# Tuning a helical minibinder against UPF0235 protein DESAM_22540

The starting design was an 80-residue helical minibinder set against the strands and loops of its target, the UPF0235 protein DESAM_22540 from Desulfovibrionaceae. All structures and outcomes here were computed, and none was measured in an experiment.

Target: MSIVITELPSYIRPCGSRSWKLSVWVQPGARTEGVTGEYQGSVRVRINAPAVDNKANKALARFVAARLGLKNRNISIASGQTNRKKVLLVESDVEPHWDGIIPTGV

Starting binder: SLSREELEELVKELRENVGFLLHEEGMSESEAERRASEELSKPGTREMAKRMYEALLEMGMSKDRAFEAVLEVVMKLAKQ

Predicted complex (target, then binder):
């Protein structure tokens, strides 16, 4: 069964003509990075970096940019700088590859 | 020392993180939320969290490191 993306999931919210907010719950300190599901209206993301000293934030931005087919500069932390519950700002002149961050559930 | 607003935010963030981490360990979302709320409603847990966080900041620890240290202790309490 194919995923039909005619409407964005609640954790991907347009907030301007070329901007979106992405709600994320981050699991830091993981051996492998990946999108692992949903939690309380956010996408769950596993990151291979510790939760402190801004390392998880940098790794998260890099991971998300790669999954969306974007560059690091397209991703910034809108809220939750020191919290595992984060909102990212995605700004891009091209449509992000949203299927890269949407969990492929059964 | 923490203002009332800062304490309320600390407790809220601890509750949310405990719930998330319990769920990551296999607990259902609703049970994880219930358990986190139960633990963070205990006056002893709240007082310990407040005092530990304040002491760590006073010793010069950054906010994110102090939070993680307190979270680790509260997680142990929540899992018992």
């Amino acid at each position: 069964m194919s995923i039909v993306i005619t409407e964005l999931p609640s954790y991907i919210r347009p907030c301007g003509s070329r901007s979106w907010k992405l709600s994320v719950w981050v699991q830091p300190g993981a051996r492998t990075e990946g999108v692992t599901g949903e939690y309380q209206g956010s996408v769950r993301v596993r990151i291979n970096a510790p939760a402190v000293d801004n390392k998880a934030n940098k790794a998260l931005a890099r991971f998300v940019a790669a999954r969306l087919g974007l560059k690091n500069r397209n991703i910034s932390i809108a809220s939750g700088q020191t919290n595992r519950k984060k909102v990212l700002l995605v700004e891009s002149d091209v449509e992000p590859h949203w299927d890269g961050i949407i969990p492929t559930g059964v | 020392s923490l203002s009332r607003e800062e304490l309320e935010e600390l407790v809220k963030e601890l509750r949310e993180n405990v719930g998330f981490l319990l769920h990551e360990e296999g607990m259902s979302e609703s049970e994880a939320e219930r358990r986190a709320s139960e633990e963070l409603s205990k006056p002893g847990t709240r007082e310990m969290a407040k005092r530990m966080y304040e002491a760590l900041l006073e010793m010069g620890m950054s906010k994110d490191r102090a939070f993680e240290a307190v979270l680790e202790v509260v997680m142990k309490l929540a899992k018992q």

The binder's first helix lay across target Trp25, Gln27 and Tyr39, while its second met target Tyr39 and Gln40. Its fourth helix faced the target loops carrying Val52, Asp53 and Arg84. Each design below was made from the best one so far, called the incumbent, and compared with it.

## 1. E24N

E24N made the design far less likely to bind, by the model, and was dropped. Binder Glu24, in helix 1, had rested against target Gln27 and formed a salt bridge with target Arg44. The variant could not be placed reliably. Asparagine is shorter but still polar, so it may have covered Gln27 poorly while offering nothing in return.

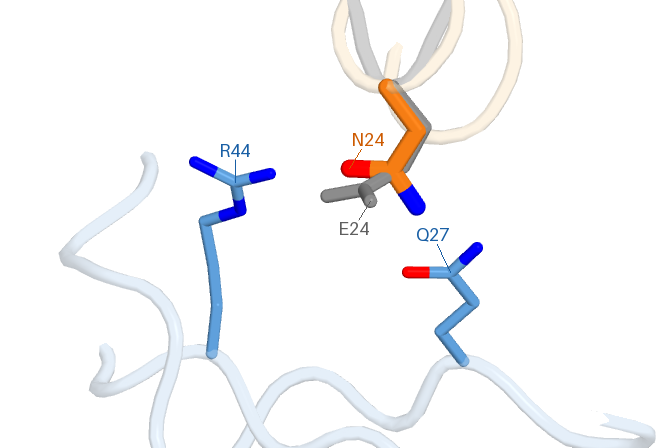
E24N beside target Gln27 and Arg44, with the old side chain gray, the new one orange and target residues blue. These views use one predicted model apiece and draw its polar contacts as dashes; the description keeps to bonds found in a majority of the models.

## 2. G19A

G19A was predicted to weaken binding greatly, so glycine stayed. Binder Gly19, in helix 1, had made a backbone hydrogen bond to target Tyr39, and with alanine no dependable complex emerged. Glycine lets a helix approach its partner very closely, and even a methyl group may have crowded the tyrosine.

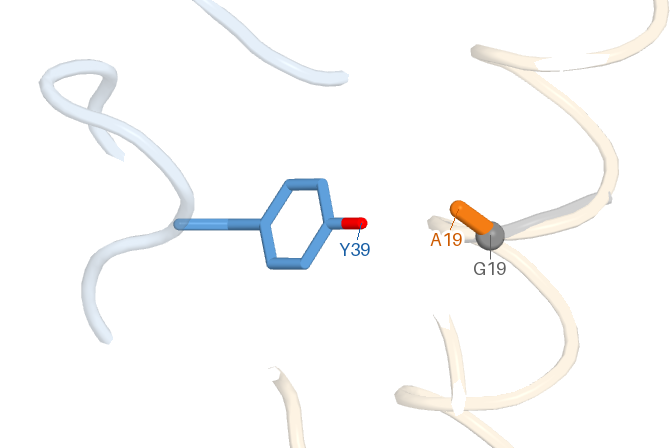
G19A next to target Tyr39.

## 3. H23F

With H23F, the design was predicted to bind much more tightly and became the incumbent. Binder His23, in helix 1, had leaned on target Tyr39. Phenylalanine kept that contact and also reached target Arg44. Its larger, nonpolar ring probably suited a surface formed by a tyrosine ring and the long arginine side chain.

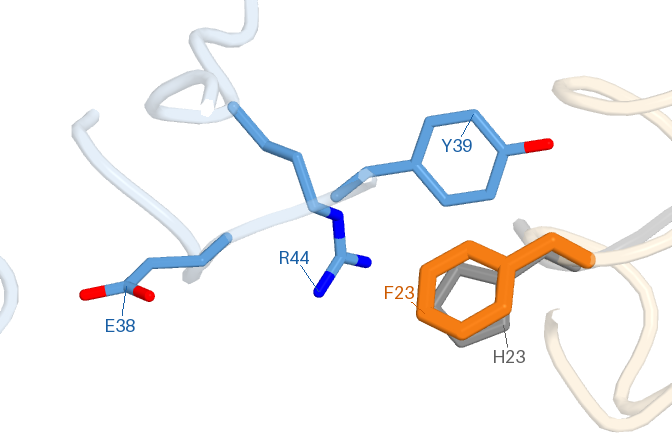
H23F with target Glu38, Tyr39 and Arg44.

## 4. E33A

E33A left predicted binding essentially unchanged and was not adopted. Binder Glu33, in helix 2, had packed against target Gln40 and hydrogen-bonded to it, whereas alanine only grazed it. That bond apparently contributed little, as often happens when water can satisfy the same groups.

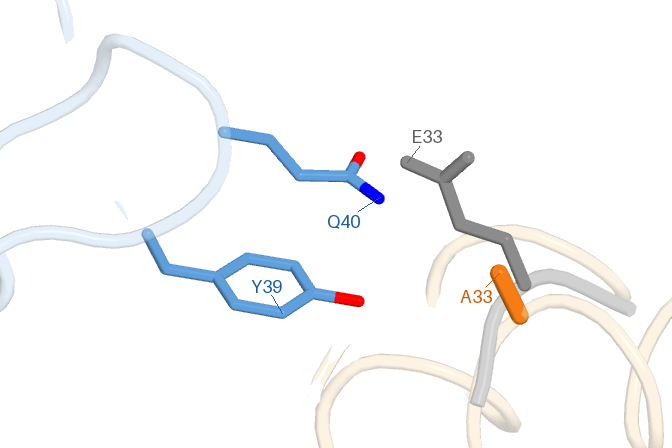
E33A near target Tyr39 and Gln40.

## 5. E29Y

E29Y gave a design that was much less likely to bind, by the model, and the incumbent stood. Binder Glu29, in helix 2, had nestled against target Tyr39 and Gln40 and hydrogen-bonded to the latter's backbone. The variant's position was uncertain, but a bulky ring plausibly could not reproduce that fit.

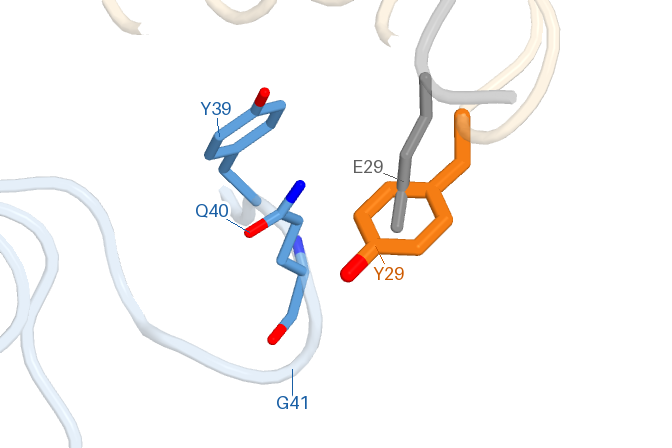
E29Y with target Tyr39, Gln40 and Gly41.

## 6. E29K

E29K was predicted to weaken binding sharply and was discarded. No trustworthy arrangement replaced the contacts of binder Glu29 with target Tyr39 and Gln40. Lysine is flexible, but its side chain cannot accept a hydrogen bond. Together with the tyrosine result, this suggested that the site favored glutamate's particular reach and accepting group.

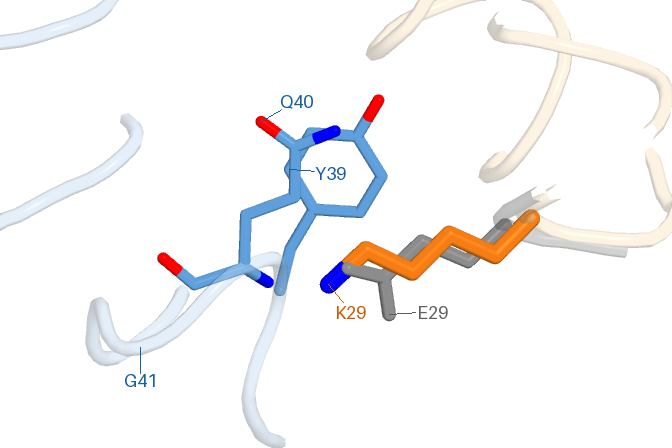
E29K alongside target Tyr39, Gln40 and Gly41.

## 7. F20L and D64M

Combining F20L and D64M left the design far less likely to bind, by the model, and neither was kept. Binder Phe20, in helix 1, had sat among target Trp25, Val26, Tyr39 and Arg84. Binder Asp64, in helix 4, had touched target Val52 and hydrogen-bonded to the backbone of target Asp53. The variant had no convincing placement, and this pair alone could not separate the loss of the ring from the loss of the carboxylate.

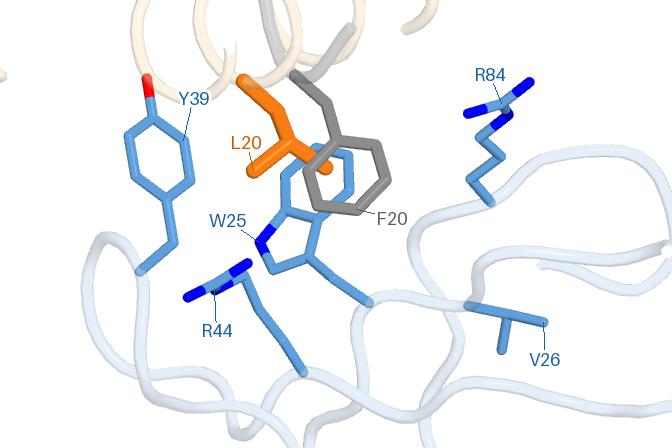
F20L among target Trp25, Val26, Tyr39, Arg44 and Arg84.

## 8. D64K and E68Q

The design carrying D64K and E68Q was predicted to bind much more weakly and was set aside. In binder helix 4, Lys64 removed a close pairing of negative charges with target Asp53 and still bonded to that residue's backbone. Binder Gln68, however, offered target Arg84 a neutral hydrogen bond where Glu68 had made a salt bridge. Losing that charge pair was a plausible cause, although neither substitution was tested alone.

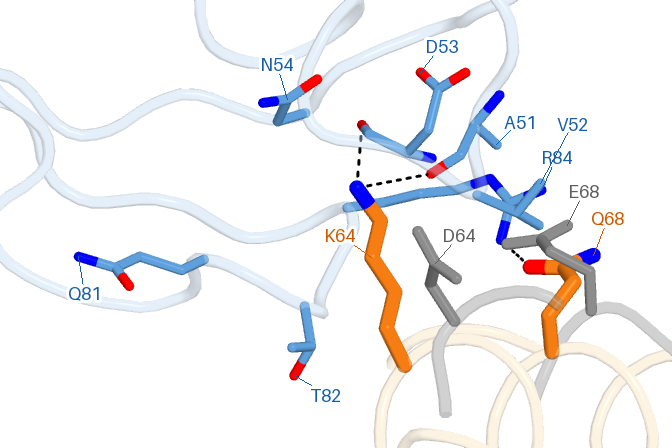
D64K and E68Q with target residues including Val52, Asp53, Thr82 and Arg84.

## 9. F20L

On its own, F20L was predicted to weaken binding greatly, so phenylalanine remained. Binder Leu20 still met target Trp25 and Tyr39 and picked up Arg44, but it lost target Val26 and Arg84, as well as the backbone hydrogen bond to Tyr39. A broad, flat ring seemed to span this patch in a way that a smaller branched chain could not.

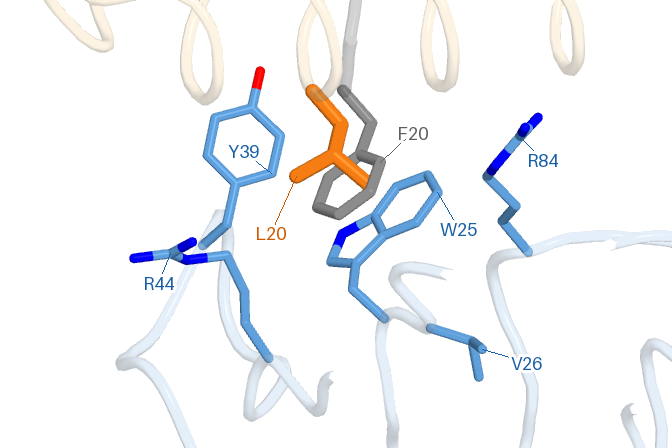
F20L with target Trp25, Val26, Tyr39, Arg44 and Arg84.

## 10. F67E

F67E made no appreciable difference to predicted binding and was not carried forward. Binder Phe67, in helix 4, had only brushed target Thr82 and Arg84, and glutamate brushed just Thr82. Binder Glu68 also lost its contact with target Ala51. Position 67 was probably too peripheral for even this large chemical change to matter.

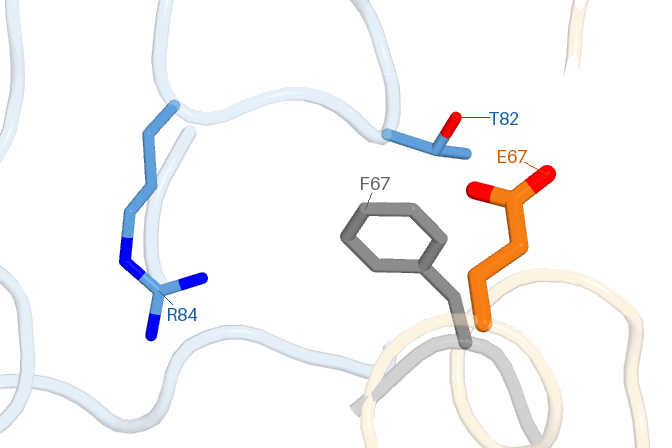
F67E near target Thr82 and Arg84.

## 11. E13D and L71I

Together, E13D and L71I were predicted to strengthen binding, and both joined H23F in the incumbent. In helix 1, binder Glu13 had skimmed target Asn83, whereas Asp13 settled against target Thr82. Binder position 71, in helix 4, hardly reached target Arg84 with either side chain.

Elsewhere, binder Asn17 moved a hydrogen bond from target Asn83 to Thr82, binder Leu21 gained packing against target Arg84, and binder Asp64 gained a backbone hydrogen bond to target Asn83. Binder Glu68 lost contact with target Ala51. The benefit may have come from this resettling against the loop, and it could not be assigned to either substitution.

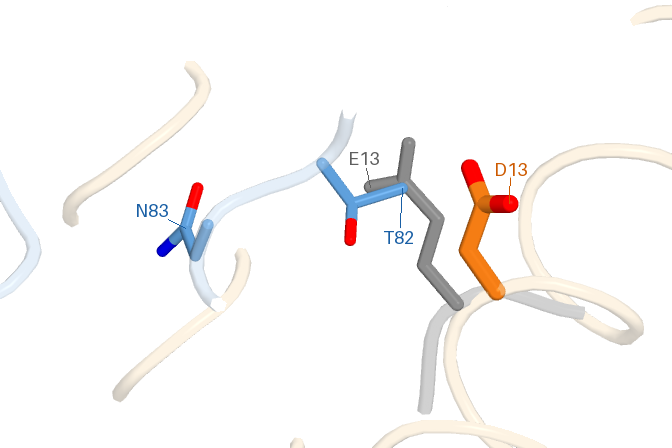
E13D beside target Thr82 and Asn83.

## 12. F23I and E68Y

F23I with E68Y made the design much less likely to bind, by the model, and both were rejected. Binder Phe23 had covered target Tyr39 and Arg44, while binder Glu68 had a hydrogen bond to target Asn83 and a salt bridge to target Arg84. No reliable complex was obtained. The missing ring at 23, the missing charge at 68, or both could have been responsible.

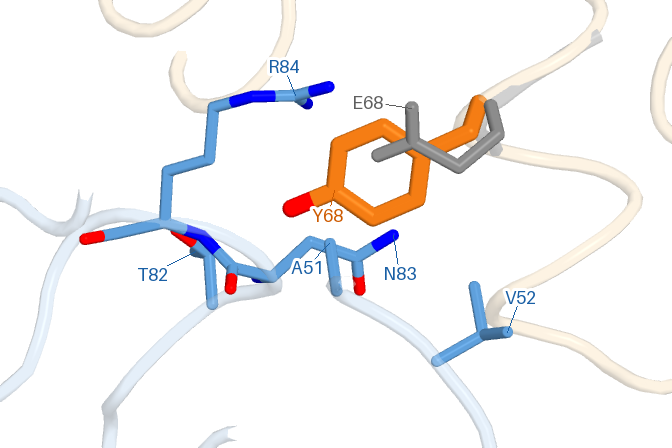
E68Y among target Ala51, Val52, Thr82, Asn83 and Arg84.

## 13. N17L

N17L was predicted to weaken binding severely, leaving the incumbent in place. Binder Asn17, in helix 1, had rested on target Trp25 and hydrogen-bonded to target Thr82. The variant could not be positioned with confidence. Leucine is similar in size but has no polar group, so it probably left the target loop without a hydrogen-bonding partner.

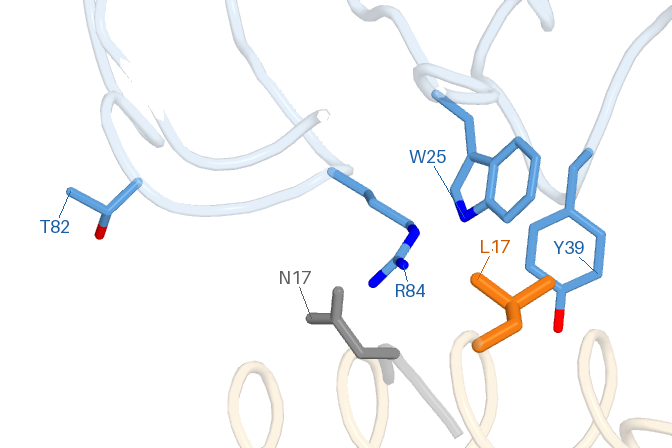
N17L with target Trp25, Tyr39, Thr82 and Arg84.

## 14. N17D

With N17D, the design was about as likely to bind as the incumbent, by the model, and asparagine was retained. Binder Asp17 gave up target Trp25 and Thr82 to lie against Asn83 and Arg84, forming a salt bridge with that arginine and a hydrogen bond to its backbone.

Binder Asp13 shifted from target Thr82 to Asn83, binder Phe20 lost target Arg44, and binder Glu24 lost a hydrogen bond to target Gln27. The gains and losses appeared to cancel.

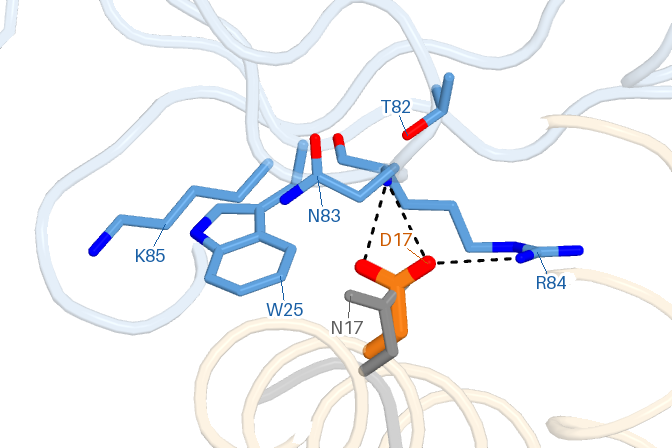
N17D among target Trp25, Thr82, Asn83, Arg84 and Lys85.

## 15. E68T

The E68T design was predicted to bind far more weakly and went no further. Binder Glu68 had engaged both target Asn83 and Arg84, while the short, neutral threonine scarcely reached Arg84. Contacts along helix 1 shifted too, with binder Phe20 losing target Arg44. This single substitution supported the inference that position 68 needed both length and negative charge.

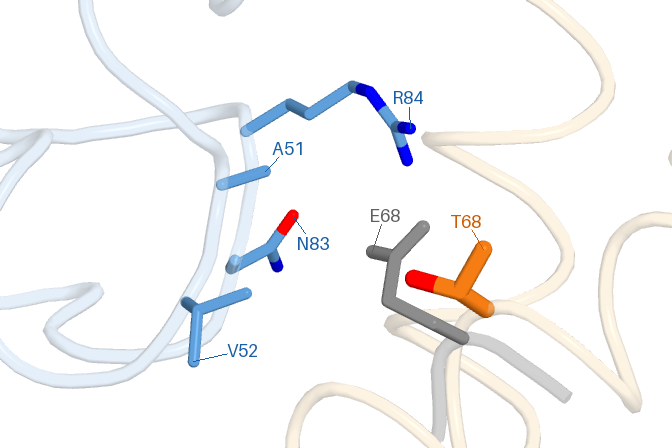
E68T near target Ala51, Val52, Asn83 and Arg84.

## 16. F20H and F23L

Pairing F20H with F23L produced a design far less likely to bind, by the model, so both phenylalanines stayed. Between them, these binder rings had covered target Trp25, Val26, Gln27, Tyr39, Arg44 and Arg84. The variant found no clear seat on the target. A smaller, more polar ring and a nonaromatic chain probably eroded this packing, though their separate effects were unknown.

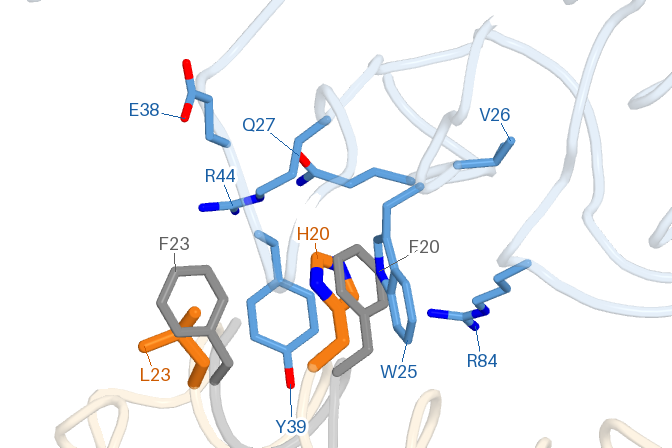
F20H and F23L with target residues including Trp25, Gln27, Tyr39, Arg44 and Arg84.

## 17. E24I

E24I was predicted to strengthen binding and entered the incumbent. Binder Ile24 kept the packing against target Gln27 while giving up glutamate's hydrogen bond to it and the salt bridge with target Arg44. Binder Asp13 and Asn17 left target Thr82 to hydrogen-bond with target Asn83, and Asn17 also bonded to target Arg84. Binder Asp64 lost its backbone bond to target Asn83.

The salt bridge was therefore dispensable here. The contrast with E24N, made on an earlier design, suggested that nonpolar bulk against Gln27 mattered more than charge.

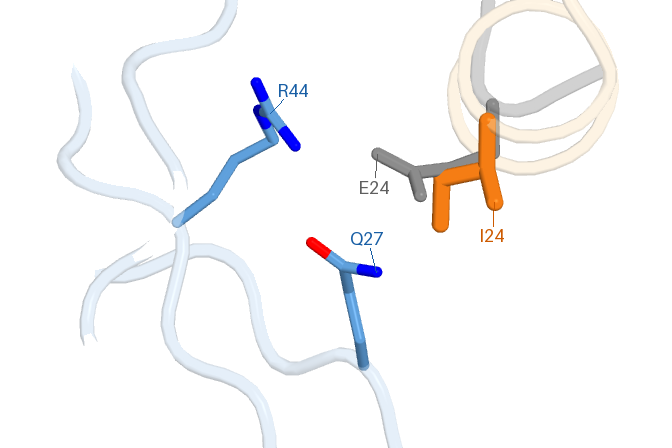
E24I beside target Gln27 and Arg44.

## What this target wants from a binder

The best design carried E13D, H23F, E24I and L71I. It was predicted to bind much more tightly than the starting design, with a confidently modelled interface.

Final binder: SLSREELEELVKDLRENVGFLLFIEGMSESEAERRASEELSKPGTREMAKRMYEALLEMGMSKDRAFEAVIEVVMKLAKQ

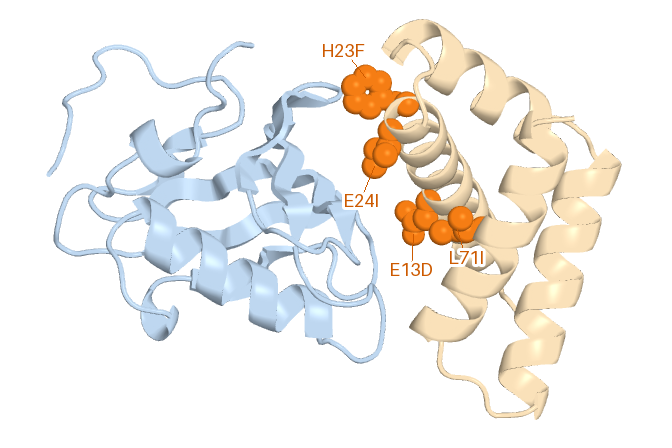
The final complex, with the target pale blue, the binder pale orange and the E13D, H23F, E24I and L71I side chains as orange spheres.

The predictions favored an aromatic center on binder helix 1, with Phe20 spanning target Trp25, Tyr39 and Arg84, and Phe23 covering target Tyr39 and Arg44. Around it, they preferred glycine at binder position 19, nonpolar isoleucine at 24, and a hydrogen-bonding asparagine or aspartate at 17. Two binder glutamates appeared to anchor the flanks, Glu29 at the backbone of target Gln40 and Glu68 at target Arg84. Binder Asp13 and Ile71 were favored as a pair, while positions 33 and 67 tolerated the substitutions tried.

The predictions argued against shrinking the binder's central rings, enlarging Gly19, putting leucine at 17 or asparagine at 24, and replacing either anchoring glutamate.